# A nanobody against a DUF6924 domain-containing protein

The surface that this nanobody covers is made of loops and helical segments, with acidic side chains scattered among leucine, isoleucine and tyrosine residues. It belongs to a DUF6924 domain-containing protein from Actinomycetes, and the sequence shown may be a single domain of that protein.

Target sequence: MALPEPEDLTSLVLRTDFSSDAAWEGVRAAIDGSDEYRHATYVSDRSFSGVSVQALVDADAAADDDDKLCYLFVADTITMTDEEHPLLAVDLYDEPGRTFRVPPHWYADISANLTIANMDFAEFADAVDASGTFRGFDGG

Starting nanobody: QLQLVESGGGLVQAGGSLRLSCTASGSFYLQGWFRQGPGKEREFVAVISSSDGSTYYVDSVKGRFTISRDNAKNTLYLQMNSLKSEDTAVYYCAARKSRRGKFDYWGKGTRVTVSS

Residues are numbered sequentially along each chain, without an antibody numbering scheme. All structures and binding effects here are computed, and none is measured.

In the starting complex, the binder's first two recognition loops, CDR1 and CDR2, gather around target Asp8 and Leu9. Its strongly basic third loop, CDR3, meets target Thr115, Ile116 and Ala117 at the end of a helix and reaches several acidic residues. Each variant is built from the parent sequence, the best design up to that point, and compared with it.

## 1. Y29F and Y56K

Binder Tyr29, in CDR1, rests against target Asp8, while Tyr56, just beyond CDR2, lies against target Tyr37, His39, Ala112 and Ile116. What Y29F and Y56K do together is leave predicted binding about as it was, and neither is kept.

Phe29 still meets Asp8. Lys56 lies along target Leu9 and hydrogen bonds to its backbone and to target His39, which may compensate for the lost aromatic packing.

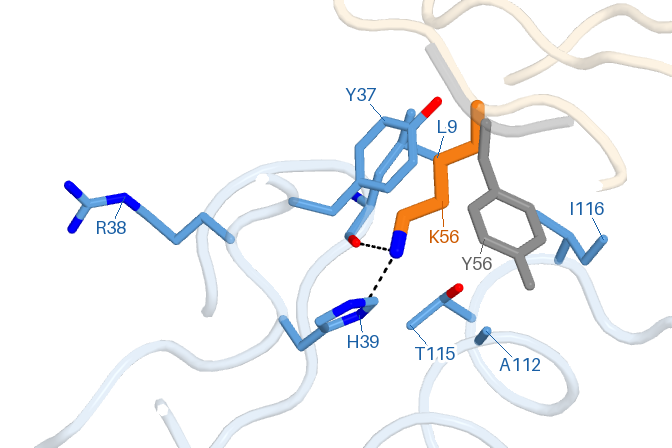
The Y56K change, with the old side chain in gray, the new one in orange and target residues including Leu9, Tyr37 and His39 in blue. In every panel, a dashed line is a polar contact in that particular model; the description keeps to bonds found in a majority of the models.

## 2. G101D and F103W

In CDR3, binder Gly101 only grazes target Cys70, Tyr93 and Ala117, and Phe103 sits against target Ile116. Predicted binding with G101D and F103W improves, and both changes enter the parent sequence.

Trp103 contacts Ala117 and hydrogen bonds to the Ile116 backbone, whereas Asp101 has no lasting target contact. The indole NH, a donor that phenylalanine lacks, is a plausible source of the gain, although this variant does not separate the changes.

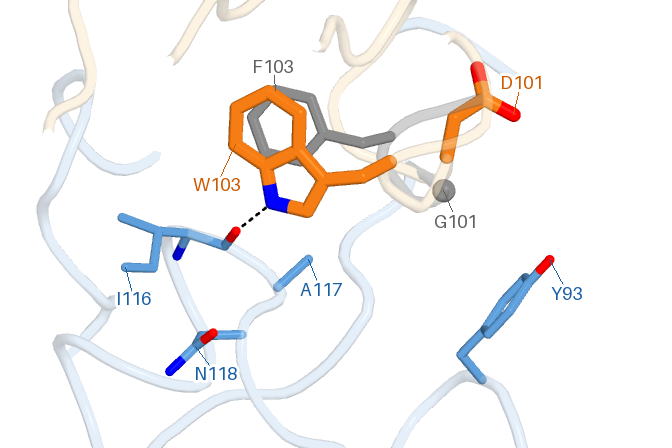
F103W and G101D with target Tyr93, Ile116, Ala117 and Asn118.

## 3. S49N and R96Y

Binder Ser49, in CDR2, hydrogen bonds to target Asp8. Arg96, in CDR3, bonds to the backbone of target Thr115 and touches Ala117. The S49N and R96Y variant, set against the parent sequence, is predicted to be a far weaker binder and is discarded.

The complex cannot be modelled reliably, so the new contacts are unknown. Crowding by the larger asparagine or loss of the arginine's backbone bond could each be responsible.

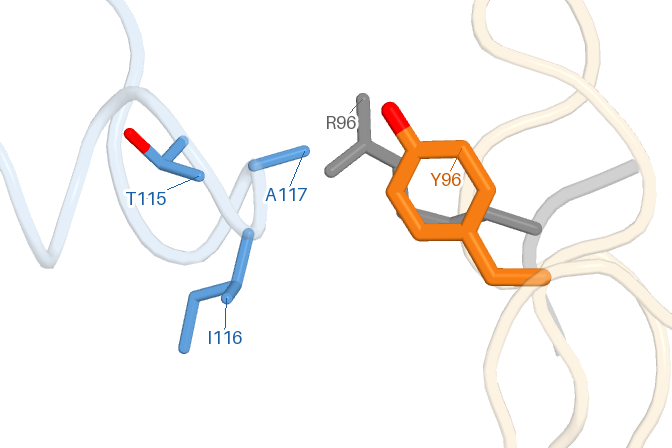
R96Y with target Thr115, Ile116 and Ala117.

## 4. Y56W

In the current parent sequence, binder Tyr56 lies against target Tyr37 and Ala112. What Y56W does is reduce predicted binding, so tyrosine stays.

Tryptophan retains those neighbors and also reaches target His39 and Ile116. The contacts do not explain the loss, and they show that wider coverage need not mean a better fit.

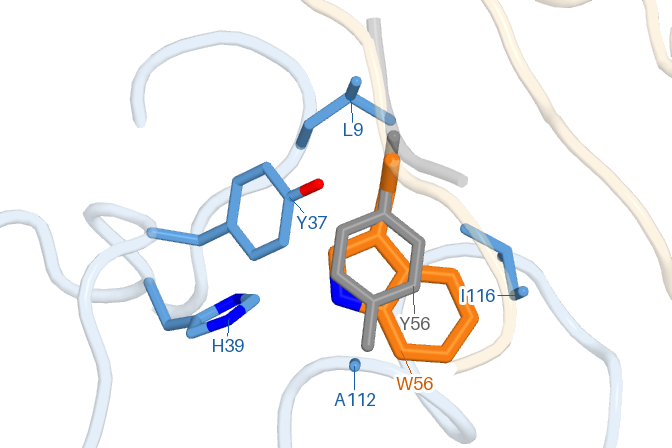
Y56W with target Tyr37, His39, Ala112 and Ile116.

## 5. L30G and D52T

Binder Leu30, in CDR1, contacts target Leu9, and Asp52, in CDR2, holds its negative charge close to that of target Asp8. Computed binding with L30G and D52T worsens, and the parent sequence stands.

Thr52 hydrogen bonds to Asp8, but Gly30 makes no stable contact, and binder Arg99 loses its salt bridge to Asp8. Stripping the side chain from position 30, which may also loosen the loop, plausibly costs more than the relief of charge repulsion returns.

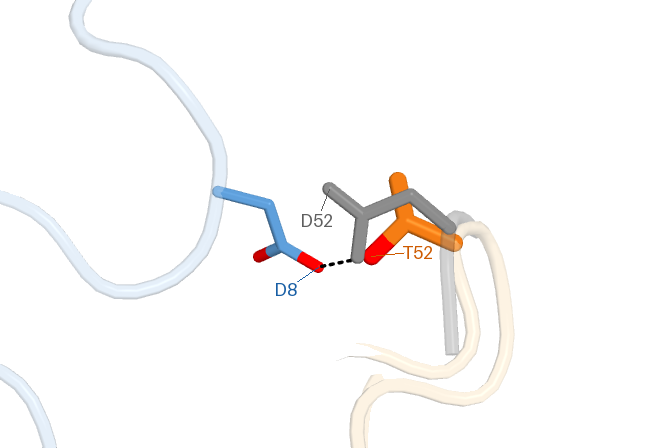
D52T with target Asp8.

## 6. V47Y and W103Y

Binder Val47, at the edge of CDR2, touches target Leu9, while Trp103 bonds to the backbone of target Ile116 and leans on Ala117. The V47Y and W103Y variant is expected to bind far more weakly than the parent sequence and is dropped.

No dependable arrangement of the complex emerges. Tyrosine may be too bulky at position 47 or unable to reproduce the indole's bond at 103, but the effects cannot be separated here.

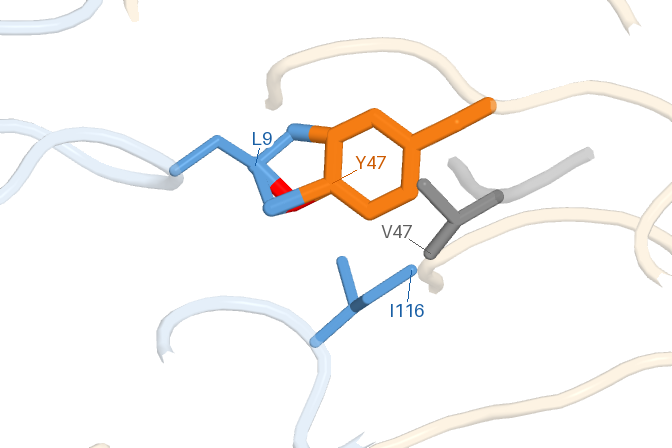
V47Y with target Leu9 and Ile116.

## 7. S51I and R96Y

Binder Ser51, in CDR2, hydrogen bonds to target Asp8, and Arg96 to the backbone of target Thr115. What S51I and R96Y do is sharply reduce predicted binding, and neither is carried forward.

Ile51 scarcely reaches Asp8. Tyr96 settles against target Ile116 and Ala117 without the Thr115 bond. Packing seems a poor substitute for the lost hydrogen bonds. Both variants containing R96Y fare badly, which casts suspicion on it, though each carries another change.

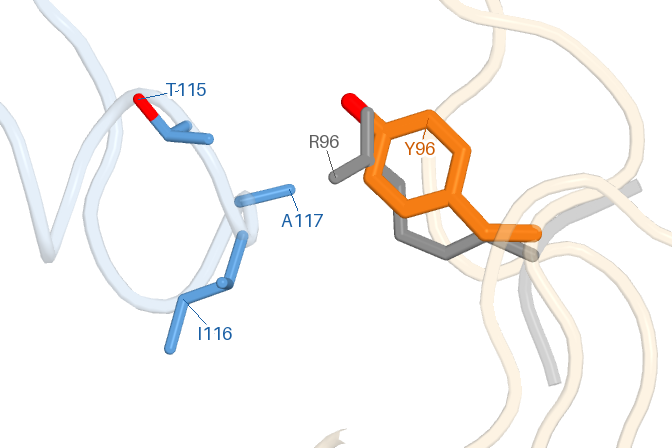
R96Y with target Thr115, Ile116 and Ala117.

## 8. Y29H

Binder Tyr29 now makes only glancing contact with target Asp8 and Leu9. Modelled binding with Y29H worsens, and tyrosine is retained.

His29 gains a hydrogen bond to Asp8. Elsewhere, binder Lys62 loses a salt bridge to target Glu36, and binder Arg96 loses contact with target Ala117. The local gain may come at the price of a shift across the wider interface.

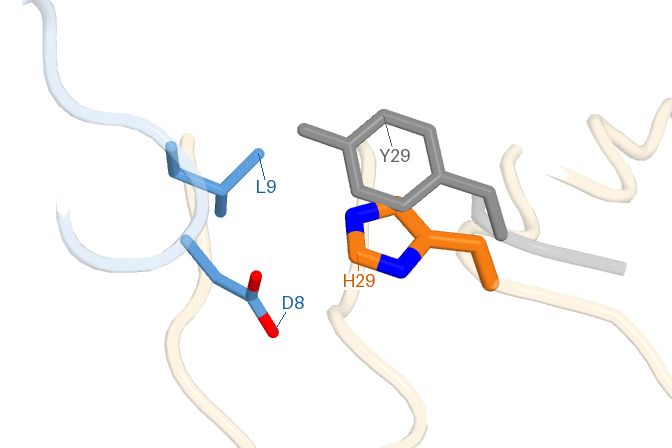
Y29H with target Asp8 and Leu9.

## 9. L30Q and S49A

Binder Leu30 rests on target Leu9, and Ser49 offers its hydroxyl to target Asp8. The L30Q and S49A variant is predicted to be a far stronger binder than the parent sequence, which it replaces.

Gln30 hydrogen bonds to the backbone of target Thr115, and Ala49 fits against Asp8 and Leu9. Binder Arg99 leaves Asp8 and engages target Leu69 and the Lys68 backbone, while binder Lys102 loses its salt bridge to target Asp94. The changes may be complementary, with glutamine adding a polar anchor as alanine takes up contact with Leu9.

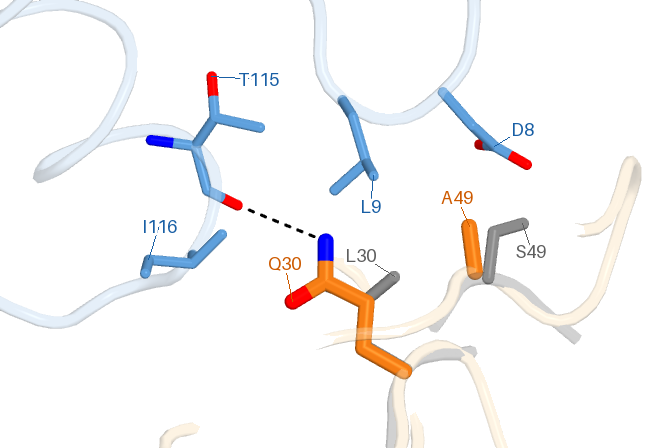
L30Q and S49A with target Asp8, Leu9, Thr115 and Ile116.

## 10. Q30R and D52S

Binder Gln30 holds the backbone of target Thr115, and Asp52 still lies near the like charge of target Asp8. The net effect of Q30R and D52S is to leave predicted binding much as it was, so the parent sequence is unchanged.

Arg30 trades the Thr115 bond for a salt bridge to Asp8 and contact with target Leu9. Ser52 hydrogen bonds to Asp8. Either both changes are nearly neutral, or a gain from one masks a loss from the other.

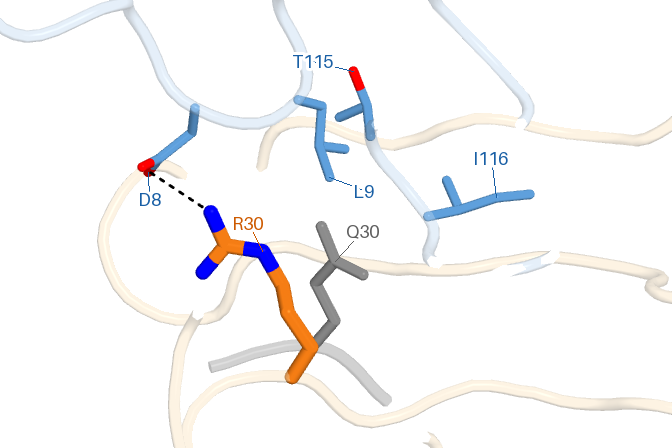
Q30R with target Asp8, Leu9, Thr115 and Ile116.

## 11. W103Y

Binder Trp103 hydrogen bonds to the backbone of target Ile116 and contacts Ala117. Predicted binding with W103Y alone worsens greatly, and tryptophan stays.

Tyr103 merely brushes Ile116, and binder Val47 loses touch with target Leu9. Tyrosine is also aromatic and can donate a hydrogen bond, but its hydroxyl probably lies in an unsuitable position to replace the indole NH.

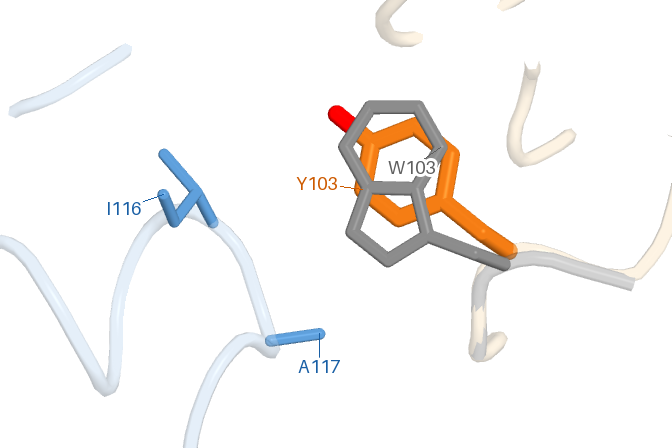
W103Y with target Ile116 and Ala117.

## 12. D52S

The carboxylate of binder Asp52 remains close to that of target Asp8. The D52S variant, set against the parent sequence, is a stronger binder in the prediction and becomes the new parent sequence.

Ser52 hydrogen bonds to Asp8 through both side chain and backbone. Binder Ser54 comes into contact with target Leu9, and binder Arg99 bonds to the backbone of target Asp66. Replacing a repelling charge with a small donor probably lets CDR2 settle closer. The result also implies that Q30R cancels this benefit in variant 10.

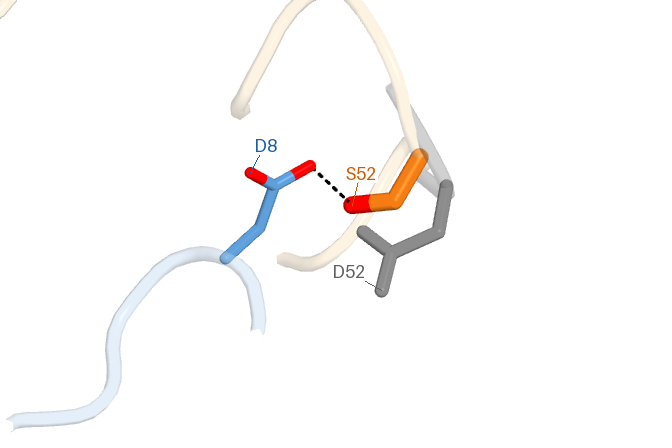
D52S with target Asp8.

## 13. Q30L and S50G

Binder Gln30 bonds to the backbone of target Thr115, whereas Ser50, in CDR2, has no persistent target contact. What Q30L and S50G do is greatly reduce computed binding, and both are set aside.

Leu30 returns to target Leu9 and the Thr115 bond disappears. This fits an anchoring role for glutamine, although added flexibility from Gly50 may share the blame.

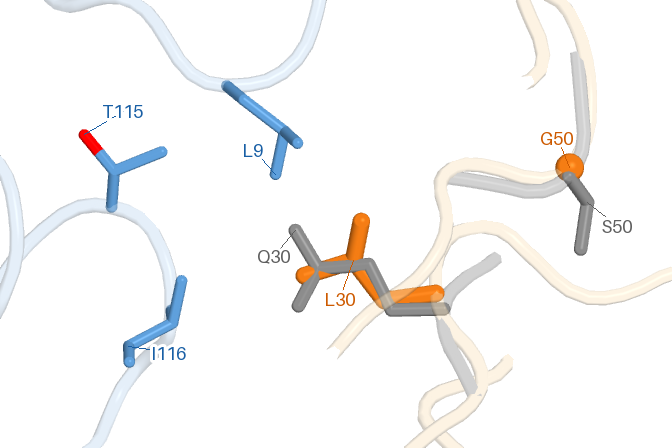
Q30L and S50G with target Leu9, Thr115 and Ile116.

## 14. R99L and K102D

In CDR3, binder Arg99 forms a salt bridge with target Glu5 and bonds to the backbones of Asp66 and Lys68. Binder Lys102 pairs with target Asp120. Predicted binding with R99L and K102D falls steeply, so the basic residues remain.

Leu99 only skims target Lys68, Leu69 and Cys70, and Asp102 sets a negative charge beside Asp120. Binder Arg100 also loses a bond to the backbone of target Leu92. Together the changes probably undo the charge match between this loop and the acidic surface.

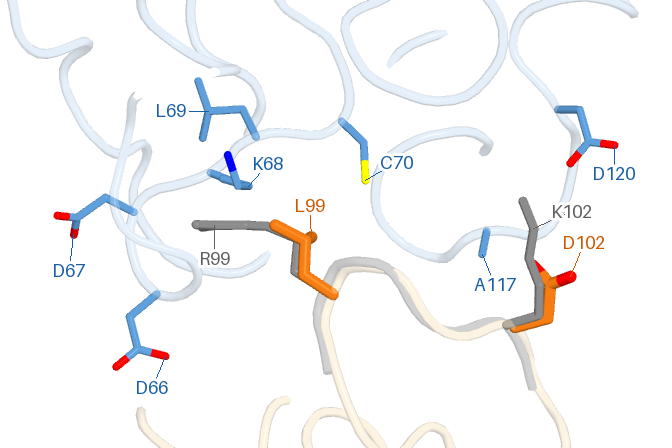
R99L and K102D with target Asp66, Lys68, Leu69, Cys70 and Asp120.

## 15. Q30E

Binder Gln30 hydrogen bonds to the backbone of target Thr115, and Q30E exchanges its amide for a carboxylate of similar size. This variant is predicted to be a far weaker binder than the parent sequence and is not kept.

Glu30 hardly meets target Leu9 or Thr115. A charged carboxylate cannot donate to a backbone carbonyl, and nearby target Asp8 may repel it. Since the shape is nearly preserved, the loss points to donor chemistry and charge.

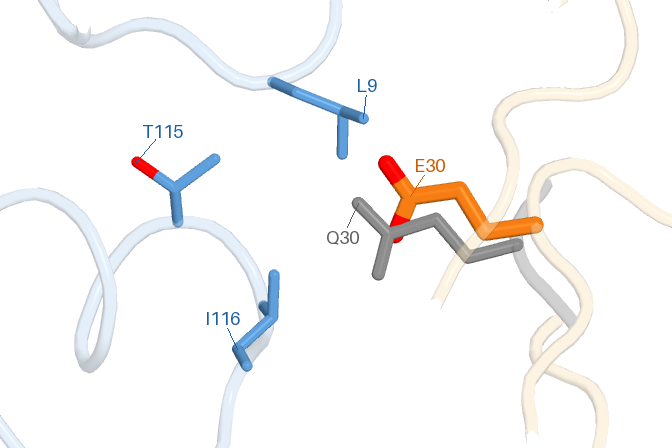
Q30E with target Leu9, Thr115 and Ile116.

## 16. W103L

Binder Trp103 maintains its hydrogen bond to the backbone of target Ile116. What W103L does is severely reduce predicted binding, and the parent sequence stands.

Leu103 touches target Ala117, but the backbone bond is gone. A regained salt bridge between binder Lys102 and target Asp94 does not make up the difference. Hydrophobic contact alone appears insufficient at this position.

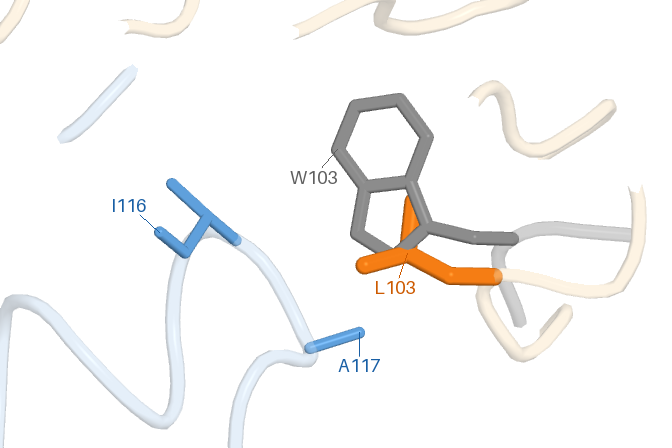
W103L with target Ile116 and Ala117.

## The resulting design and what the target favors

The best design is variant 12, which carries L30Q, S49A, D52S, G101D and F103W. It is predicted to bind far better than the starting nanobody, and its interface is modelled with confidence.

Final sequence: QLQLVESGGGLVQAGGSLRLSCTASGSFYQQGWFRQGPGKEREFVAVIASSSGSTYYVDSVKGRFTISRDNAKNTLYLQMNSLKSEDTAVYYCAARKSRRDKWDYWGKGTRVTVSS

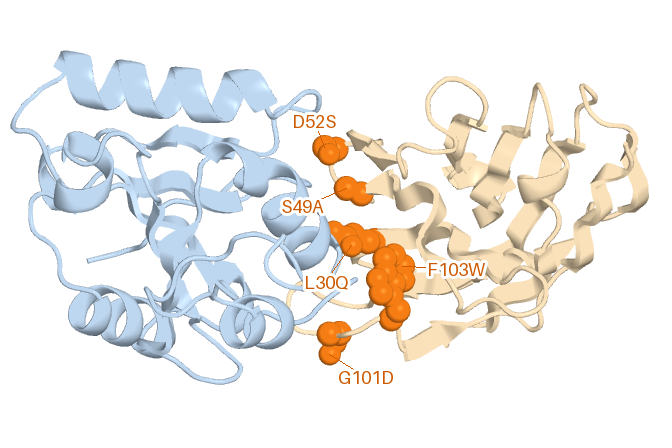
The whole final complex, with the target in pale blue, the binder in pale orange and side chains that differ from the start as orange spheres.

The predictions favor a binder that presents well-placed donors to the target backbone at Thr115 and Ile116. Binder Gln30, Arg96 and Trp103 fill this role. Single changes argue against tyrosine or leucine at 103 and glutamate at 30, while the case against tyrosine at 96 rests on paired changes.

Around target Asp8 and Leu9, they favor small, uncharged binder side chains, with alanine at 49 and serines at 51 and 52. An acid at 52 is disfavored, and bulkier residues at 47, 49 or 51 appear only in poorly performing pairs. At binder positions 56 and 29, the extra contacts made by tryptophan and histidine, respectively, come with weaker predicted binding.

Across the rest of the acidic surface, the favored design pairs binder Lys62, Arg99, Arg100 and Lys102 with target Glu36, Glu5, Asp60 and Asp120, respectively. Of these, only positions 99 and 102 are varied, and only together, but that prediction strongly favors keeping both basic.